Biochemist: The target is a transcription elongation factor from Candidatus Marsarchaeota, possibly one domain of it: MGWIIGMGGRRRKRKIVLKTKRTPPKVFRCPICEGFPLRLDVEKDGAVTAKCAYCGLTKSFSVAAGSEPIDAYYALLSMLGGENLG

The starting nanobody, numbered sequentially along its chain, is: QVQLVESGGGLVQAGGSLRLSCAASGSIASFNVMGWYRQAPGKQREVVATSSKNRPPVYADSVKGRFTISRDNDKNTVDLQMNNLKPEDTADYYCRAVWFSYDSPVYYYWGQGTQVTVSS

Structural biologist: All the structures and binding effects we discuss are computed predictions, not laboratory measurements.

Biochemist: The first mutant changes the binder's Asn54 to Gly, Asp103 to Tyr, Ser104 to Trp and Tyr108 to Phe. What happens?

Structural biologist: Originally, Asn54 has no stable contact, Asp103 and Ser104 hydrogen-bond to target Ser60 and Lys59 respectively, and Tyr108 meets target Ile32 and Glu83. Predicted binding is improved, making this the baseline. Trp104 lies against target Lys59, Leu76, Met79 and Leu80 and bonds to Ser60's backbone, while Tyr103's backbone bonds to Lys59. Phe108 meets target Ile32, Leu80, Asn84 and Leu85. Burying hydrophobic surface probably helps, though no edit is isolated.

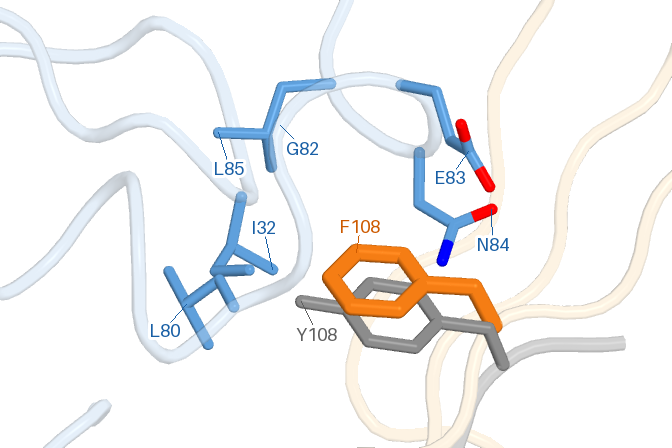
Tyr108 to Phe, old side chain gray and new orange, with target residues including Ile32, Leu80, Asn84 and Leu85 in blue. Dashes in these pictures mark polar contacts in a single prediction; the text goes by what most predictions agree on, which may be fewer bonds.

Biochemist: What about Ala29 to Ser, in CDR1?

Structural biologist: Ala29 makes no lasting target contact. The edit is predicted to strengthen binding and joins the baseline. Serine makes none either, so contacts don't explain the gain.

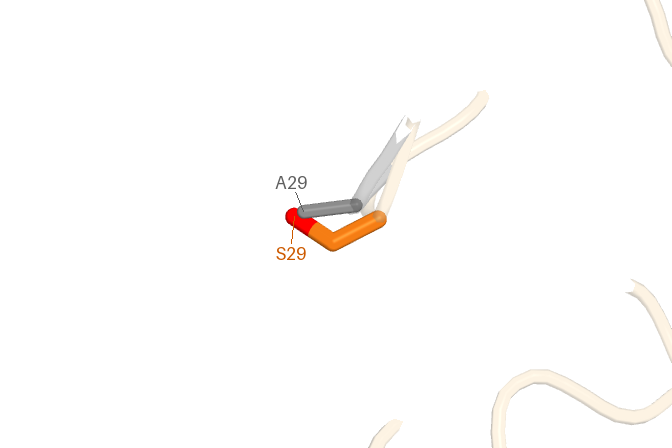
Ala29 to Ser, with no target residue near enough to draw.

Biochemist: And Val58 to Ile, Tyr102 to Pro and Val106 to Ile?

Structural biologist: Val58 touches target Glu34, Gly35 and Tyr54, Tyr102 grazes target Thr58 and Lys59, and Val106 meets target Leu80. Predicted binding is reduced, so the baseline stays. Ile106 moves to target Leu57 and Lys59, and Trp104 loses target Leu76 and Leu80. Proline may distort CDR3.

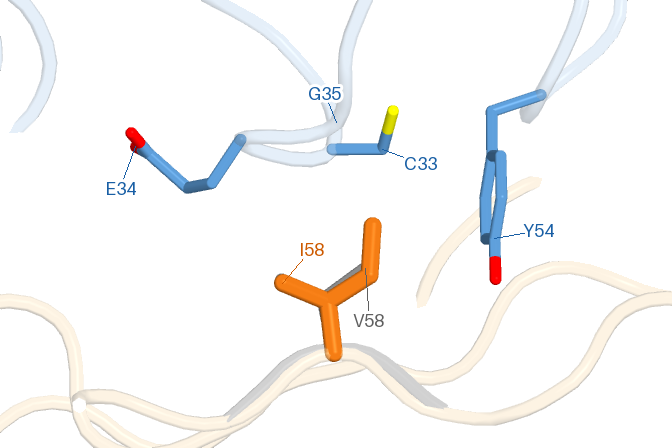
Val58 to Ile near target Glu34, Gly35 and Tyr54, with the old binder superimposed on the new pose.

Biochemist: Next is Ser52 to Met, Val98 to Ile, Trp104 to Met and Pro105 to Gln.

Structural biologist: In order, the old residues touch the target's Cys55, Ile32, the helix carrying Leu76 to Leu80 and, lightly, Lys59. This is expected to be a much weaker binder, and is dropped. No reliable pose emerges, so losing tryptophan's broad ring is only a possible cause.

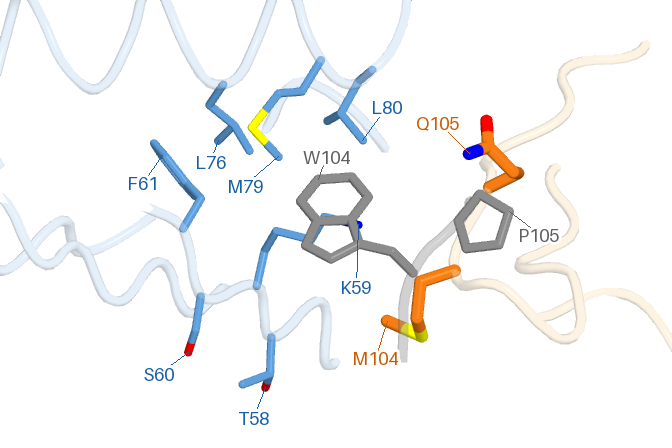
Trp104 to Met and Pro105 to Gln near target Lys59, Leu76, Met79 and Leu80.

Biochemist: How about Val33 to Asn, Ser52 to Trp, Arg55 to Glu and Trp104 to Asn?

Structural biologist: Val33 touches target Ile32, Cys33 and Cys55, Ser52 shares Cys55, Arg55 bonds to the target backbone at Ala53 and Tyr54, and Trp104 covers the helix. Predicted binding is greatly reduced. The placement is uncertain, but polar replacements may suit the hydrophobic contacts poorly.

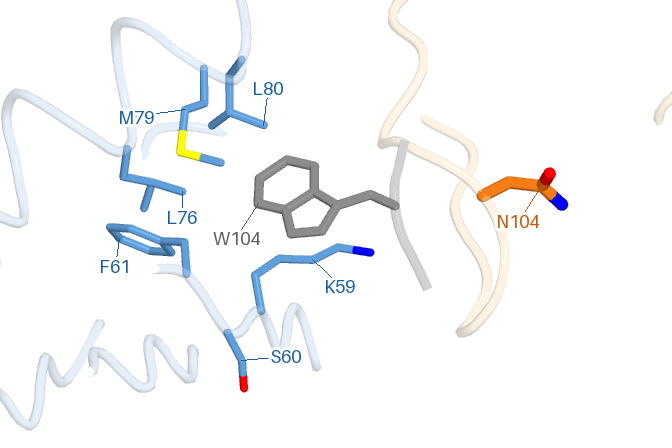
Trp104 to Asn, overlaid on the earlier pose, near target Lys59, Leu76 and Leu80.

Biochemist: And Ser52 to Asp, Val58 to Phe and Val98 to Phe?

Structural biologist: These small residues sit against target loops, at Cys55, Glu34 and Ile32 respectively. The edits are predicted to weaken binding sharply. With no trustworthy pose, crowding by the rings remains a guess.

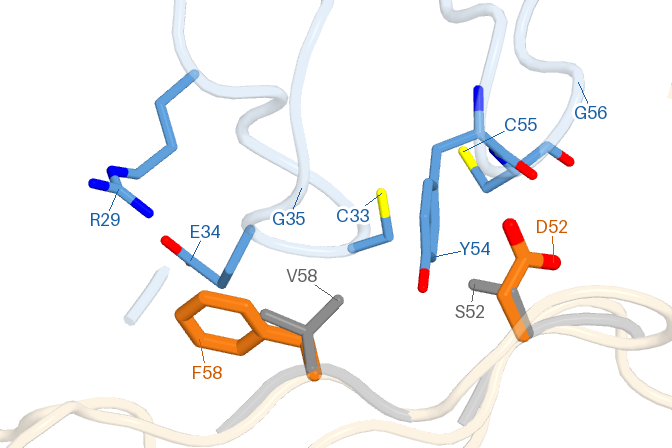
Val58 to Phe and Ser52 to Asp, overlaid on the earlier pose, near target Glu34, Tyr54 and Cys55.

Biochemist: What of Arg55 to Lys, Arg96 to Tyr, Ser101 to Gln and Phe108 to Thr?

Structural biologist: Both arginines bond to target backbone, Arg96 at Ile32 and Asn84. Ser101's backbone bonds to target Lys59, and Phe108 bridges target Ile32 and Leu80. Predicted binding falls steeply, leaving no dependable pose. Lost hydrogen bonds and aromatic packing could both contribute.

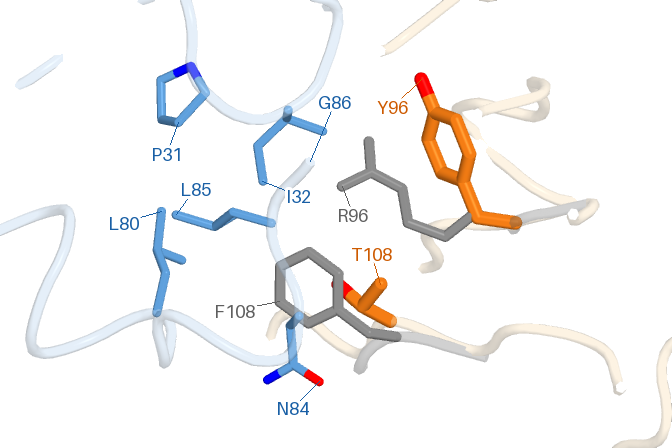
Phe108 to Thr and Arg96 to Tyr, overlaid on the earlier pose, near target Ile32, Leu80 and Asn84.

Biochemist: Then Phe100 to Thr, Ser101 to Ala, Tyr103 to Ser and Pro105 to Lys?

Structural biologist: Phe100 covers target Cys55, Gly56 and Leu57. Ser101 and Tyr103 bond through their backbones to target Lys59, which Pro105 brushes. A far weaker binder is expected. Its contacts are unresolved, though removing Phe100's ring plausibly costs packing.

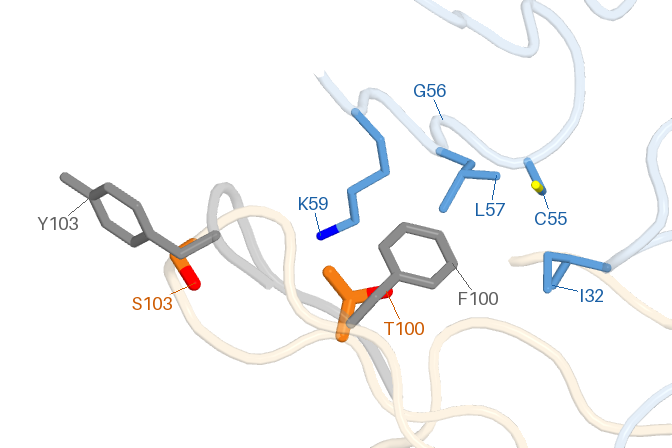
Phe100 to Thr and Tyr103 to Ser, overlaid on the earlier pose, near target Cys55, Leu57 and Lys59.

Biochemist: Consider Arg55 to Tyr, Ser101 to Gly, Tyr102 to Ser and Val106 to Phe.

Structural biologist: Arg55 holds target Ala53 and Tyr54, Ser101 and Tyr102 lie by target Lys59, and Val106 touches target Leu80. Predicted binding is much reduced. Phe106 reaches more of the target, including Ile32 and Leu57, but Tyr55 lacks arginine's hydrogen bonds, which may matter more.

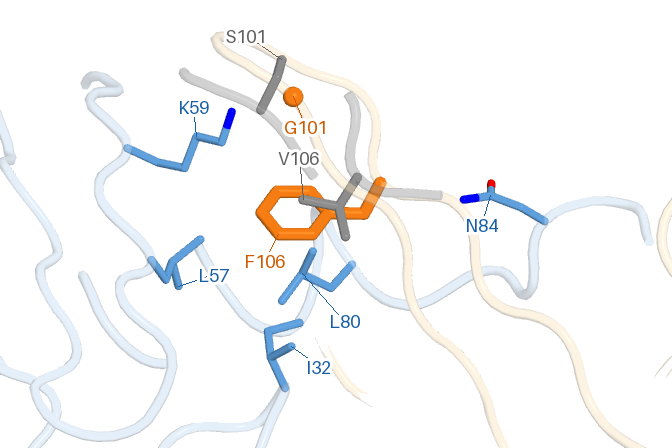
Val106 to Phe and Ser101 to Gly near target Ile32, Leu57, Lys59 and Leu80.

Biochemist: What about Thr50 to Ile, Pro57 to Tyr, Arg96 to Leu and Phe108 to Ile?

Structural biologist: Thr50 bonds to target Cys33's backbone, Pro57 skims target Tyr54, and Arg96 and Phe108 share target Ile32 and Asn84. This mutant is predicted to weaken binding greatly and cannot be placed reliably. Ile50 and Leu96 have no hydrogen-bonding side chains, a possible cause.

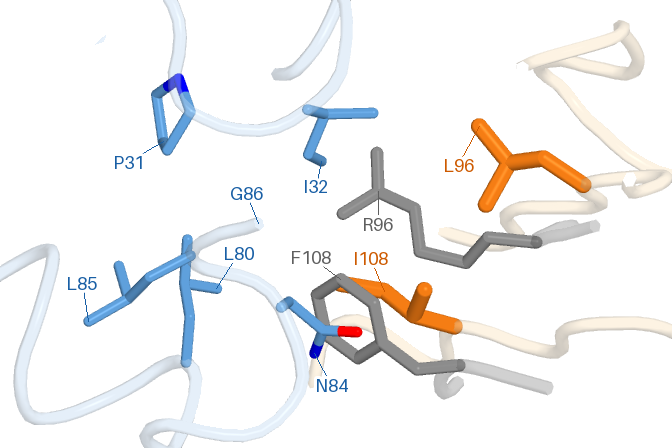
Phe108 to Ile and Arg96 to Leu near target Ile32, Leu80 and Asn84.

Biochemist: And Arg55 to Tyr alone?

Structural biologist: Besides its backbone bonds, Arg55 rests against target Tyr54. Predicted binding is sharply reduced. Tyrosine touches target Ala53, Tyr54 and Cys55 without those bonds, and Trp104 loses target Ser60, Leu76 and Leu80. Arginine's hydrogen-bond donors suit backbone carbonyls and may steady the wider interface.

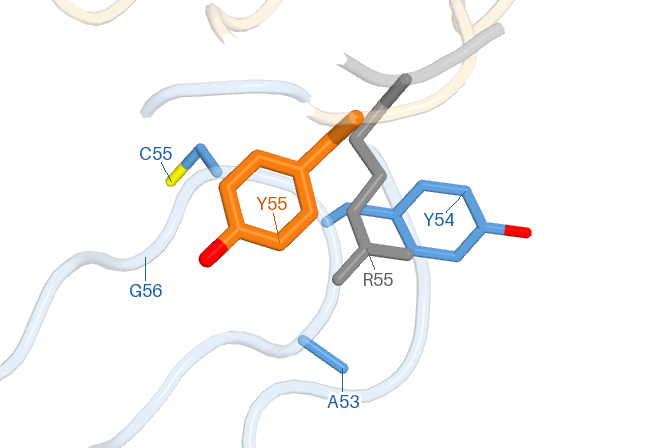
Arg55 to Tyr near target Ala53, Tyr54, Cys55 and Gly56.

Biochemist: How do Val58 to Asn, Trp104 to Tyr and Phe108 to Ser fare?

Structural biologist: Val58 meets target Glu34, Gly35 and Tyr54, while both aromatics touch target Leu80 and its surroundings. The mutant is expected to bind much more weakly. Asn58 keeps only target Tyr54, and Tyr104 and Ser108 hardly reach the target, suggesting lost hydrophobic burial.

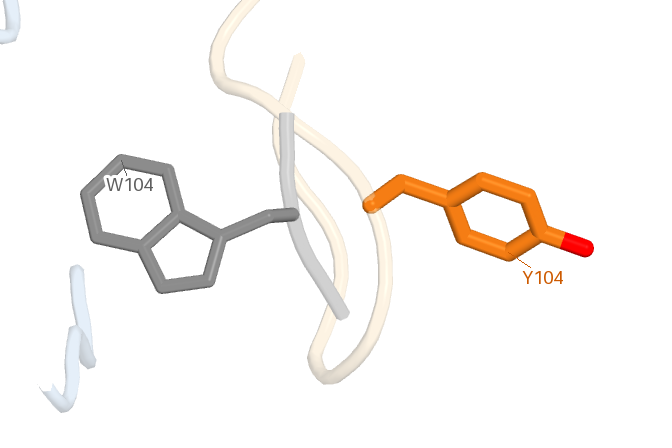
Trp104 to Tyr, with the old binder superimposed on the new pose and no target residue near enough to draw.

Biochemist: Next come Ser29 to Ala, Tyr103 to Asp, Trp104 to Ser and Phe108 to Tyr.

Structural biologist: Ser29 has no stable contact, Tyr103 bonds to target Lys59, and Trp104 and Phe108 flank target Leu80. Predicted binding is greatly reduced. Ser104 bonds to Lys59 but leaves the helix uncovered, a likely cost. Only Gly54 now differs from the start, so it seems insufficient for the earlier gains.

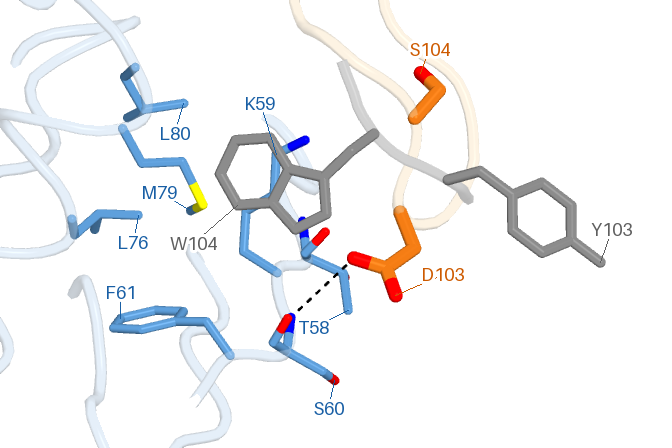
Trp104 to Ser and Tyr103 to Asp near target Lys59, Ser60, Leu76 and Leu80.

Biochemist: What does Phe100 to Tyr do?

Structural biologist: Phe100 lies over target Cys55, Gly56 and Leu57. Adding the hydroxyl is predicted to weaken binding. Tyr100 bonds to Cys55's backbone but retains packing only with Leu57. The new bond apparently fails to repay the lost packing or the cost of burying a polar group.

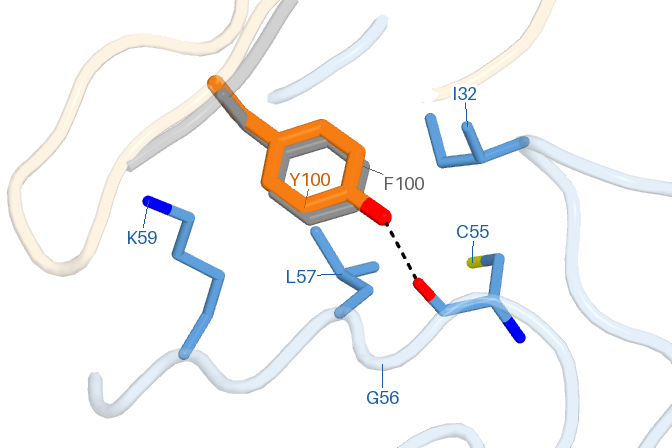
Phe100 to Tyr near target Cys55, Gly56 and Leu57.

Biochemist: And Pro56 to Lys, Phe100 to Asn, Tyr102 to Ile and Phe108 to Arg?

Structural biologist: Pro56's backbone bonds to target Tyr54, Tyr102 grazes target Lys59, and the phenylalanines cover target Leu57, Ile32 and Leu80. Predicted binding drops heavily, with no credible pose. Polar side chains probably suit those nonpolar surfaces poorly.

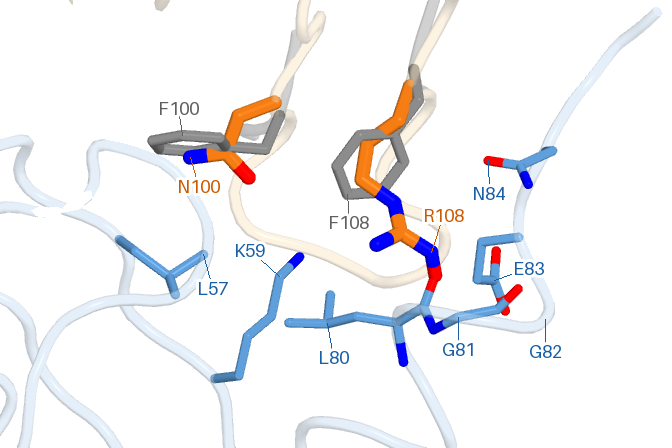
Phe108 to Arg and Phe100 to Asn near target Leu57, Leu80 and Asn84.

Biochemist: What about Val58 to Ile, Val106 to Ile and Tyr107 to Pro?

Structural biologist: Val58 touches target Glu34, Gly35 and Tyr54, Val106 touches target Leu80, and Tyr107 has no consistent partner. This is expected to be a stronger binder and becomes the baseline. Ile58 keeps Glu34 and Tyr54, Ile106 spans target Lys59 and Leu80, Phe100 gains target Ile32, and Tyr102's backbone bonds to Lys59. Both isoleucines also appear in the Pro102 mutant, so proline's placement seems important, perhaps shaping CDR3 favorably here.

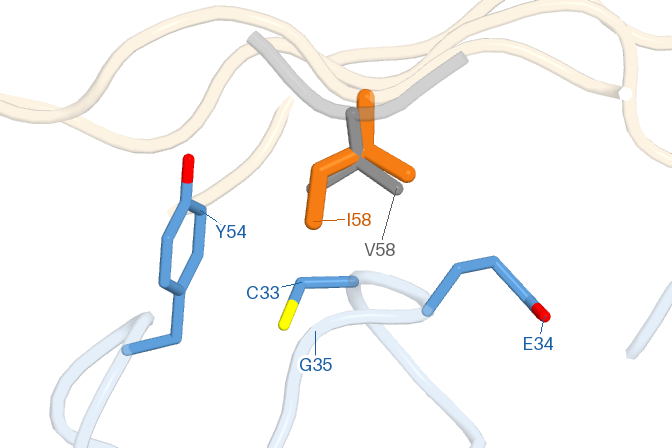
Val58 to Ile near target Cys33, Glu34, Gly35 and Tyr54.

Biochemist: Then Ser101 to Gly, Tyr103 to Asp and Trp104 to Ser?

Structural biologist: All three engage target Lys59, and Trp104 also covers the helix. Predicted binding is much reduced. Gly101 and Asp103 lose stable contact, Ser104 merely brushes Lys59, and binder Tyr102 and Ile106 release it. CDR3 may loosen with more flexibility and no aromatic anchor.

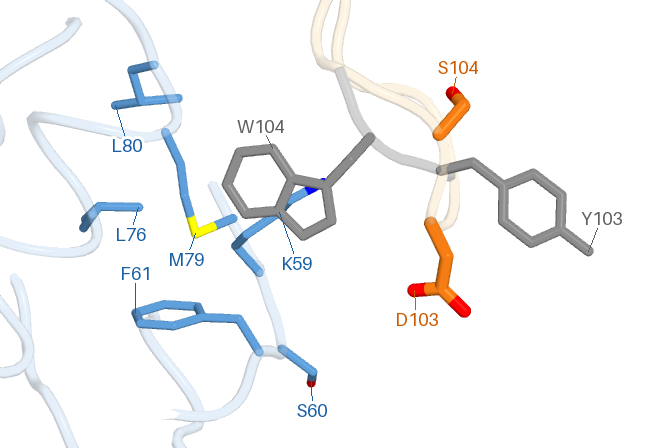
Trp104 to Ser and Tyr103 to Asp near target Lys59, Leu76, Met79 and Leu80.

Biochemist: And Arg55 to Tyr, Tyr102 to Ser, Tyr103 to Asp and Phe108 to Tyr?

Structural biologist: Arg55 bonds to target Ala53 and Tyr54, both tyrosines bond to target Lys59, and Phe108 sits among target Ile32, Leu80, Asn84 and Leu85. The edits are predicted to weaken binding greatly. The pose shifts, Tyr55 makes only packing contacts, and Tyr108 meets target Leu80, Gly81 and Gly82. Losing Arg55 may be enough to explain this.

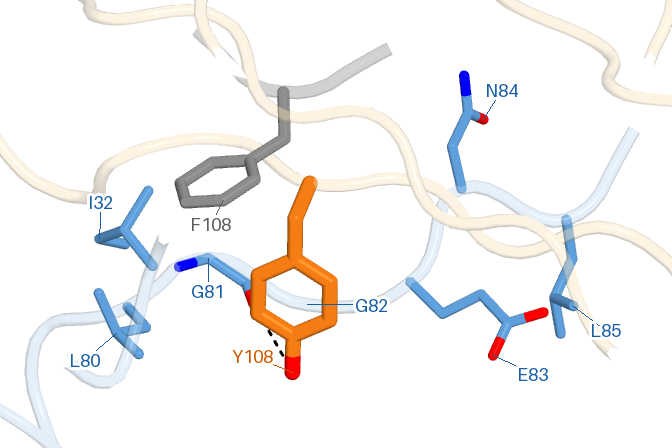
Phe108 to Tyr near target Ile32, Leu80, Gly81 and Gly82.

Biochemist: Which design is best overall?

Structural biologist: The baseline carrying Ser29, Gly54, Ile58, Tyr103, Trp104, Ile106, Pro107 and Phe108, whose predicted binding is greatly improved over the start: QVQLVESGGGLVQAGGSLRLSCAASGSISSFNVMGWYRQAPGKQREVVATSSKGRPPIYADSVKGRFTISRDNDKNTVDLQMNNLKPEDTADYYCRAVWFSYYWPIPFYWGQGTQVTVSS

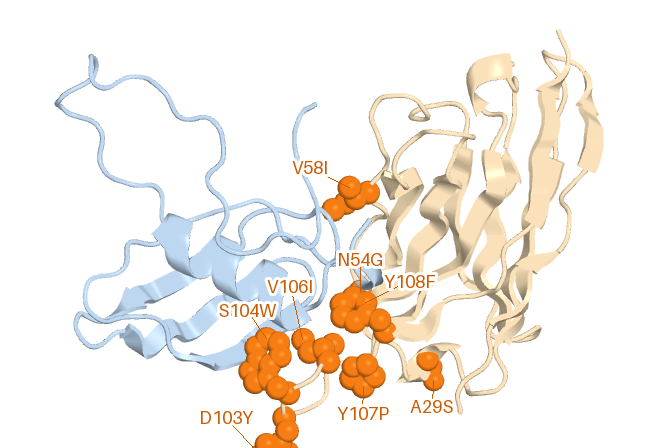
The final complex, target pale blue and binder pale orange, with side chains that differ from the start as orange spheres.

Biochemist: So what does this target want from a binder?

Structural biologist: The predictions favor hydrophobic rings in CDR3: Trp104 on target Leu76, Met79 and Leu80, Phe108 between target Ile32 and Leu80, and Phe100 over target Cys55 to Leu57. They also favor hydrogen bonds to target backbone from Arg55, Arg96 and Thr50, and a loop shape that presents the binder's backbone at 101 to 103 to target Lys59. Compact side chains at binder positions 33, 52, 58 and 98 appear to suit the target's loops.

They disfavor tyrosine at 55 or 100, each seen as a single edit. Less certainly, because the edits come in groups, they argue against small or polar replacements for the three rings, bulky residues at 52 or 98, and proline at 102.